The target is an intracellular sulfur oxidation protein of the DsrE/DsrF family, from Flavobacteriaceae.

Target sequence: MNKVTSLAFFFMATSLLTAQEWETPVIQGYGKIKYFKDVAEQPDSTLKYNLIFDVKDSGEKDGVNAGLFKIARTINMLGAAKIALENIKIVAALHGEATFVALNEEKYQEKYGKLNPNAELIRRLNEFGVKLFICAQATASRNISAEDLNPDVELALSALSVLSNYQLRGYILMP

Starting minibinder sequence: MTEIERQIAEVRETSNALIEIRGAKFRQLVIAKQESAAKGRKGKSAEEKRLEAEIEAIMKELLVLRKQLLALLKEQKQ

Modelled complex:
Amino acid sequence: MNKVTSLAFFFMATSLLTAQEWETPVIQGYGKIKYFKDVAEQPDSTLKYNLIFDVKDSGEKDGVNAGLFKIARTINMLGAAKIALENIKIVAALHGEATFVALNEEKYQEKYGKLNPNAELIRRLNEFGVKLFICAQATASRNISAEDLNPDVELALSALSVLSNYQLRGYILMP
Amino acid sequence: MTEIERQIAEVRETSNALIEIRGAKFRQLVIAKQESAAKGRKGKSAEEKRLEAEIEAIMKELLVLRKQLLALLKEQKQ
């Protein structure tokens, strides 16, 4: 029996144990992912990931809006799998109960008595190139003006037009 | 096309060009951070610091352009 073979097996086992930590390789600090090499389905490097998210609920995860968390996790998952970042195109429609997530710091503090916990995440998503659209119907019905909004979000006529336009442009609607 | 419509189009075009430049710099920054982590570096590299400063400068320019766009859109409603 060859001693060199036994040493190689021990070294490989040690390397596998260090590869399973939570990470945020692209959107740092938000949307943690644990990467597993040995799974049946992986992100596919031959695909372009043109994705649209419908962010309408107020639920939270890890201290931020759960819909925004999911966007960050998606980007981090694709990045951990080494998908070319230029092949990741993401759009989000913010409306419904999620409308208040897009308030600037002044208006968020006025409404909730604290700094907007989503503000840094929105900035990091914007820096990556996520197109964050806020529904003008939702802001109008809530008496939110364009000046009351986080500068990293853009007004769209309606979340309905964002969702329909981008799906017709070939973006895949994410749950 | 009115003059205000032309000004709006120019602000949007300039903003879109800056957004594309920022996106490319951000992707470079992610790669630079991954390389630093792979090498065990504890502080930011010179490249990371440069890219962060360039991205921040673009973000400030985009904020100015957003304010200009909102003012033009308000003027157009008259």

All structures and outcomes here are computed predictions, with no experimental check behind them.

## Round 1: R22→M

In the binder's first helix, R22 hydrogen-bonds to target N126, including its backbone, and rests against N126 and E127. What does R22→M do?

Prediction: It greatly impairs binding, and the binder can no longer be placed reliably. Methionine cannot replace arginine's hydrogen bonds, which probably anchor this starting interface.

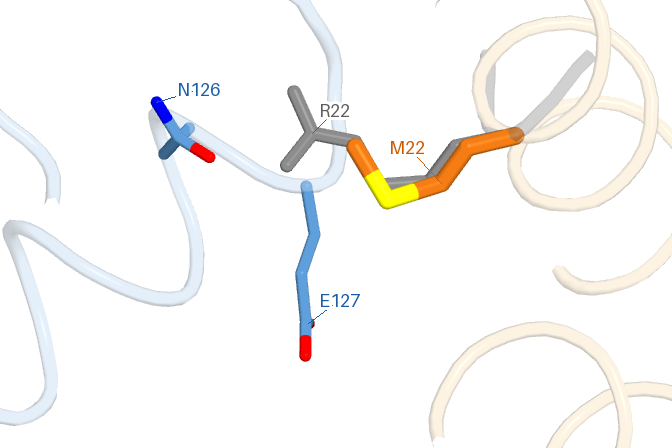
R22→M, overlaid on the earlier pose, near target N126 and E127, with the old side chain gray, the new one orange and target residues blue. Here and below, any dashes link polar atoms that lie close in one sampled model; the text counts only contacts that most of the models share.

## Round 2: V30→I + M59→W + R66→M

Binder V30 touches target L85. On the second helix, M59 meets target E127, while R66 lies against target P151 and hydrogen-bonds to the backbone of A146 and V153. How does V30→I + M59→W + R66→M fare?

Prediction: This is a far poorer binder, with no dependable docking position. Lost backbone bonds or added bulk could be responsible.

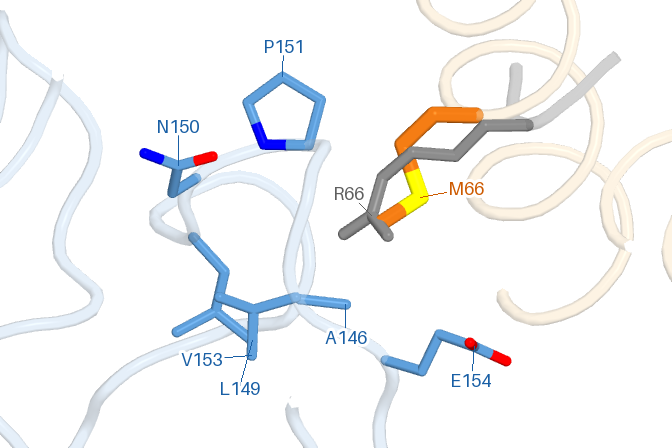
R66→M near target A146, P151 and V153.

## Round 3: I31→Y

Binder I31, on the first helix, makes no lasting contact. What comes of I31→Y?

Prediction: Binding improves, making this the best design so far. Tyrosine leans on target L85 and hydrogen-bonds to its backbone. Its long ring and hydroxyl apparently reach a loop that isoleucine misses.

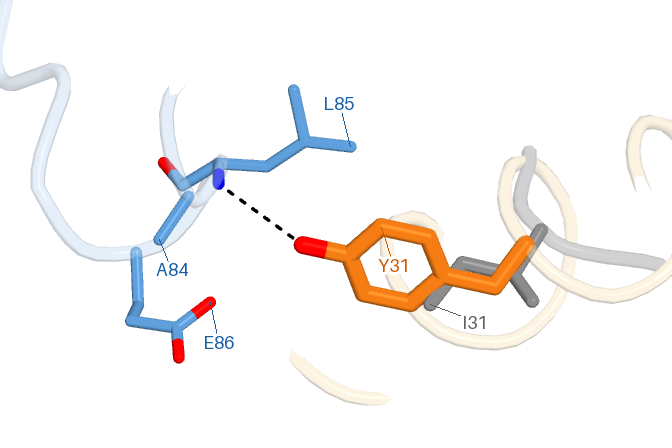
I31→Y beside target A84, L85 and E86.

## Round 4: I55→A + R66→A

Binder I55 only grazes target E127, while R66 bonds to the backbone of target A146, P151 and V153. What follows from I55→A + R66→A?

Prediction: The pair is very harmful, leaving the binder's placement uncertain. R66 has more contacts to lose and is the likelier cause, though neither mutation is tested alone.

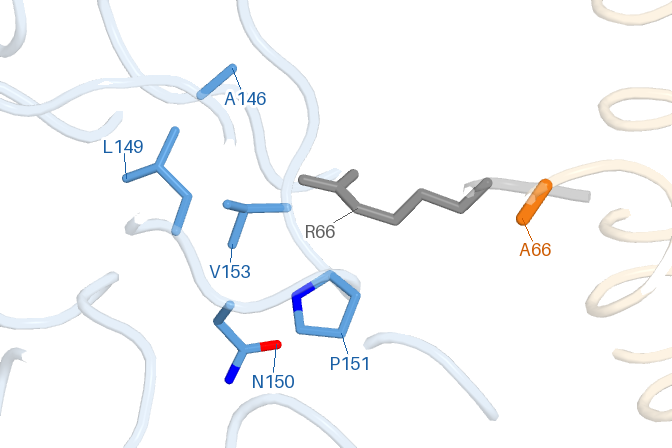
R66→A near target A146, P151 and V153.

## Round 5: Y31→Q

Binder Y31 both touches and hydrogen-bonds to target L85. Where does Y31→Q leave the design?

Prediction: It is inferior by the score, so tyrosine stays. Glutamine finds no stable partner, and binder R66 loses its bond to target A146. Hydrogen-bonding ability alone seems insufficient without the ring's reach and surface.

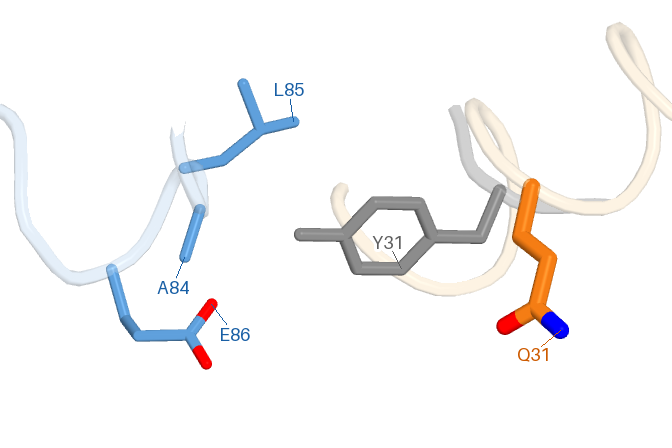
Y31→Q beside target A84, L85 and E86.

## Round 6: Q34→H + M59→R

Binder Q34 brushes target K82, and M59 lies against target R123 and E127. What is the effect of Q34→H + M59→R?

Prediction: Binding improves greatly, and both mutations enter the best design so far. H34 rests on target P25 and bonds to its backbone. R59 forms a salt bridge with target D152, despite lying near the positive R123, which now pairs with binder E56. Either mutation, or both, may supply the gain.

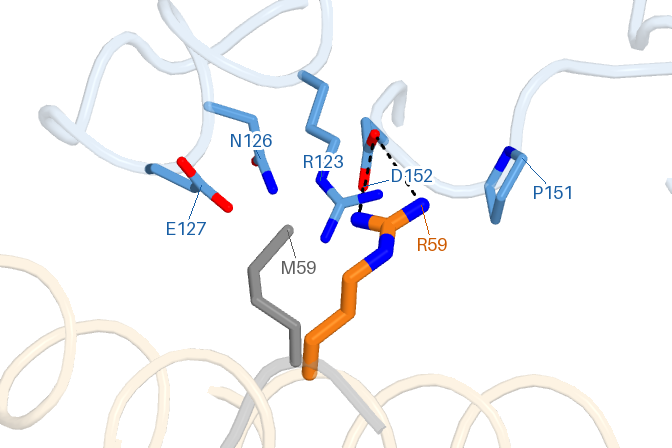
M59→R among target R123, E127 and D152.

## Round 7: L63→V + R66→E + L70→E

Along the binder's second helix, L63 touches target P151, R66 holds the neighboring backbone, and L70 skims target A146 and E147. How does the target receive L63→V + R66→E + L70→E?

Prediction: The variant is far inferior by the score. V63 and E70 make no lasting contact, and E66 only grazes target P151. Glutamate cannot donate hydrogen bonds to backbone carbonyls, and this acidic patch may repel the added negative charge.

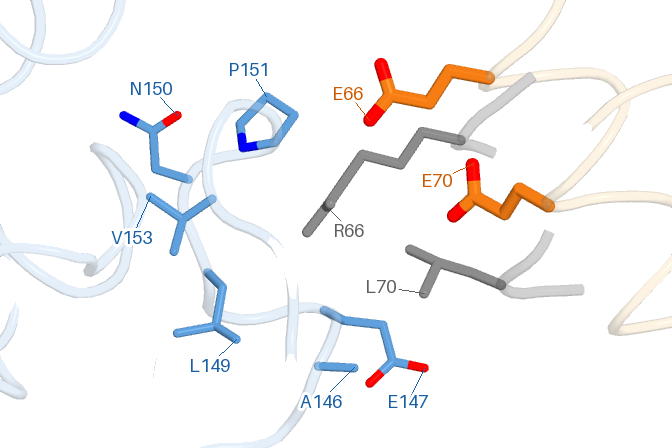
R66→E and L70→E near target A146, E147, P151 and V153.

## Round 8: G23→S

Binder G23 lightly touches target E127 and F128. Does G23→S matter?

Prediction: It is harmless but brings no gain, so glycine stays. Serine adds only a faint contact with target G129, suggesting room for a small side chain.

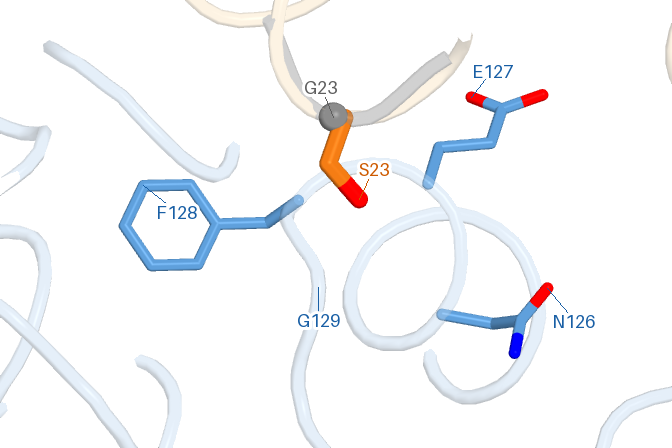
G23→S beside target E127, F128 and G129.

## Round 9: E56→F

Binder E56 forms a salt bridge with target R123. What happens with E56→F?

Prediction: Binding is essentially unchanged, and the mutation is not kept. Phenylalanine finds no regular partner, so the lost bridge probably contributes little.

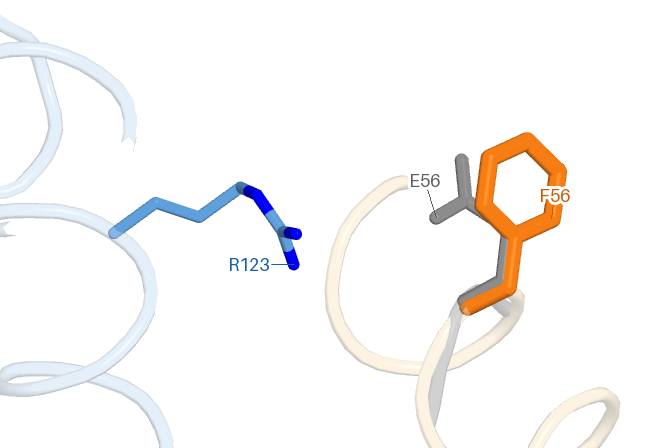
E56→F near target R123.

## Round 10: N16→H + R22→G + R27→K

Binder N16 has no stable contact, R22 bonds to target N126's backbone, and R27 touches target L85 and E86, close to the positive K89. What does N16→H + R22→G + R27→K yield?

Prediction: It is a poorer binder. H16 gains a hydrogen bond to target E154 and K27 lies against target L85 and F128, but G22 barely reaches target E127. Losing the hold on N126 plausibly outweighs the gains. Unlike in round 1, the binder still docks, perhaps thanks to its added contacts.

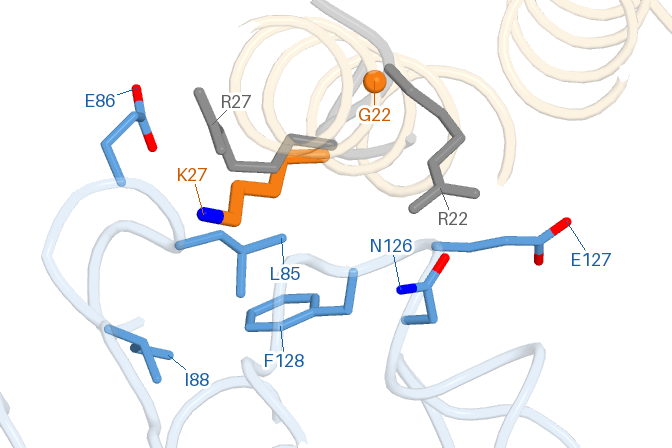
R27→K and R22→G near target L85, N126, E127 and F128.

## Round 11: G23→S + E56→L

Binder G23 still skims target E127 and F128, and E56 pairs with target R123. How does G23→S + E56→L compare?

Prediction: The two are harmless together, and the best design so far stands. Serine again brushes target G129 and leucine has no steady partner, further suggesting that the bridge is dispensable.

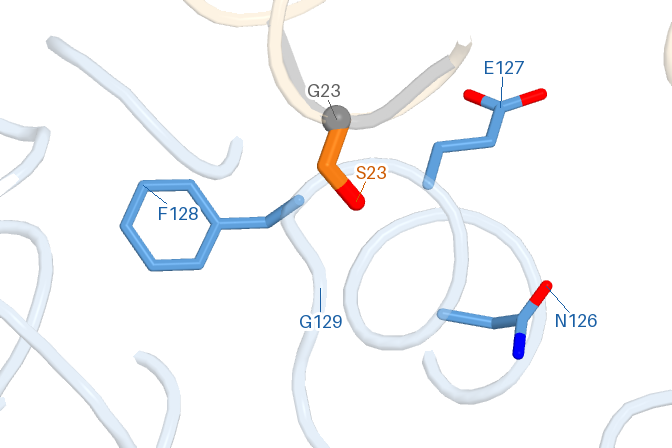
G23→S near target N126, E127, F128 and G129.

## Round 12: R27→K + R66→E + K74→I

Binder R27 touches target L85 and E86, R66 bonds to the backbone of target A146 and V153, and K74 pairs with target E147. What results from R27→K + R66→E + K74→I?

Prediction: Binding is severely impaired. K27 gains a bond to target F128's backbone, but I74 loses the salt bridge and E66 merely rests on target P151. The charge reversal at 66, shared with round 7, is the main suspect.

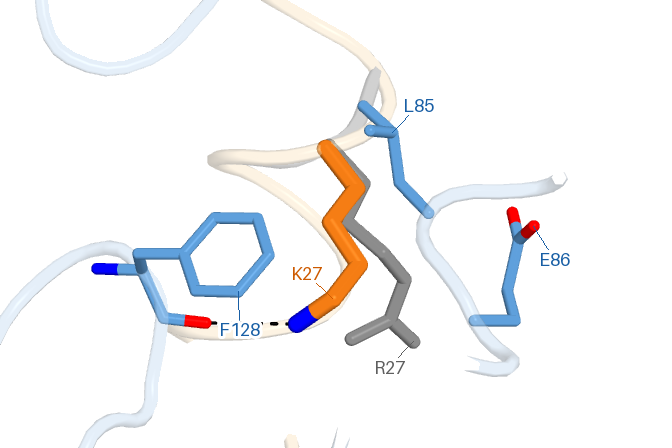
R27→K beside target L85, E86 and F128.

## Round 13: R66→K + K74→Q

Binder R66 and K74 retain their backbone bonds and salt bridge, respectively. How does R66→K + K74→Q turn out?

Prediction: It is about level by the score and is not adopted. K66 keeps the contact with target P151 and the bond to V153, and adds a salt bridge with E154. Q74 has no lasting partner. A long, positive donor at 66 seems to matter more than the bridge from 74.

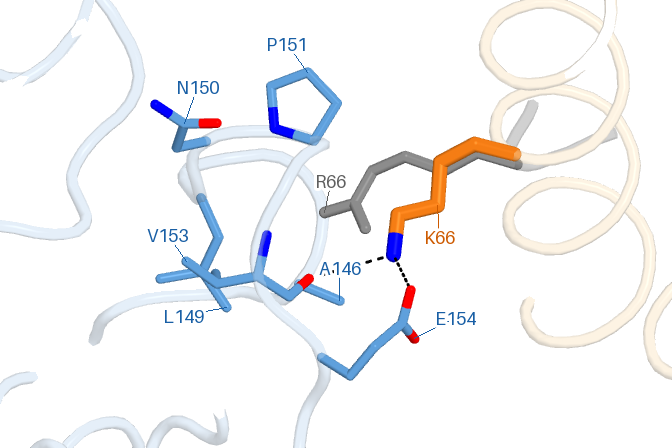
R66→K near target P151, V153 and E154.

## Round 14: F26→Y + R59→I

Binder F26 sits against target E127 and F128, while R59 touches target R123 and pairs with D152. What does F26→Y + R59→I bring?

Prediction: The result is a much poorer binder. Y26 keeps its neighbors and bonds to target V26's backbone, but I59 only grazes target E127, and binder K33 loses its bond to target Q28. Short, branched isoleucine probably cannot span R123 and D152, although the new hydroxyl at 26 could also be at fault.

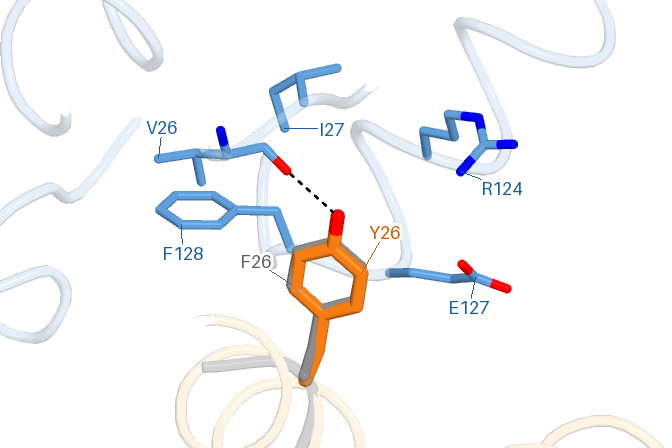
F26→Y among target V26, E127 and F128.

## Round 15: I19→H + R22→M + R59→Y

Binder I19 barely reaches target E154, R22 bonds to target N126's backbone, and R59 spans target R123 and D152. What is the outcome of I19→H + R22→M + R59→Y?

Prediction: The trio is helpful and becomes the best design so far. H19 hydrogen-bonds to target N126, including its backbone, while M22 lies against N126 and E127. Y59 touches target R123 and bonds to D152 without a charge clash. H19 seems to take over R22's bonding role, which would explain why methionine is tolerated now but not in round 1. No single mutation can be credited.

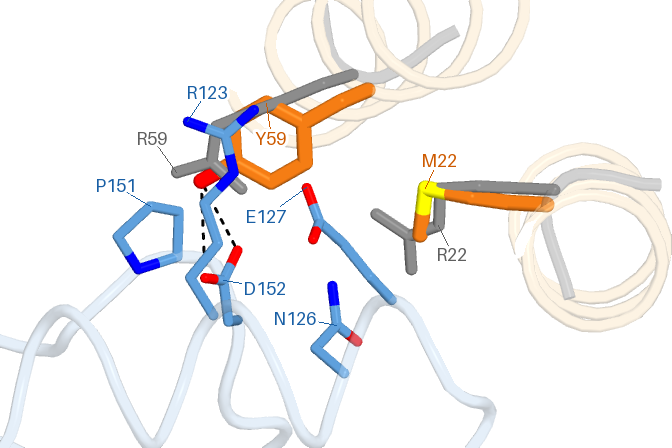
R59→Y and R22→M near target R123, N126, E127 and D152.

## Round 16: Y31→H + R66→A

Binder Y31 holds target L85, and R66 now bonds to the backbone of target N150, P151 and V153. What does Y31→H + R66→A do?

Prediction: The pair is highly harmful, and no reliable docking position emerges. Alanine cannot make the backbone bonds and histidine may fall short of target L85, so two anchors could be failing together.

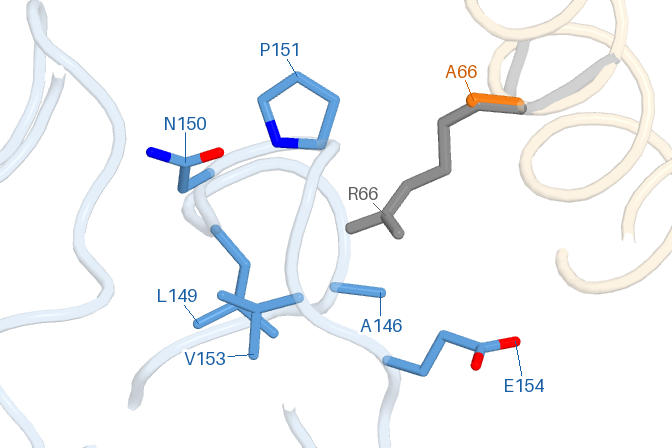
R66→A, overlaid on the earlier pose, near target N150, P151 and V153.

## What the target wants

The best design overall comes from round 15 and carries I19→H + R22→M + I31→Y + Q34→H + M59→Y. It is a far better predicted binder than the start, with a confidently modelled interface.

Final sequence: MTEIERQIAEVRETSNALHEIMGAKFRQLVYAKHESAAKGRKGKSAEEKRLEAEIEAIYKELLVLRKQLLALLKEQKQ

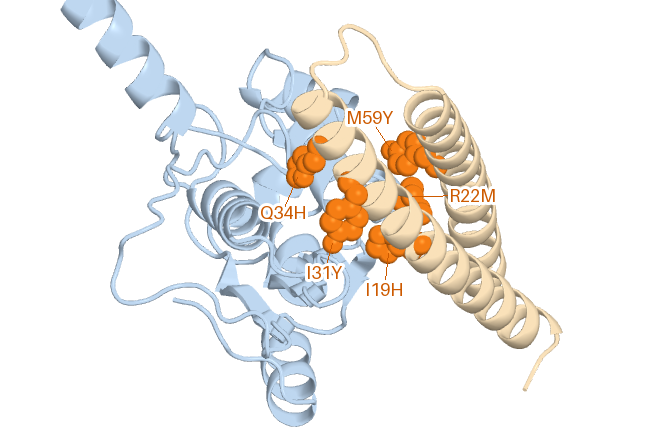
The final complex, with the target pale blue, the binder pale orange and side chains that differ from the start as orange spheres.

The predictions favor side chains that hydrogen-bond to the target's backbone while resting against it. On the binder's first helix, that means a donor for target N126 (H19, or arginine at 22), tyrosine at 31 for target L85, and histidine at 34 for target P25. Between them, binder F26, R27 and V30 cover target F128 and L85.

On the second helix, the predictions favor tyrosine or arginine at 59, reaching both target R123 and D152, and arginine or lysine at 66 for the backbone around target P151, with binder L63 alongside. Binder position 23 tolerates serine, and the salt bridges from 56 and 74 appear optional.

They disfavor leaving target N126 without a donor, shortening binder Y31, and placing a short, branched residue at 59. Every variant lacking a positive side chain at 66 is a far poorer predicted binder, although each also carries other mutations.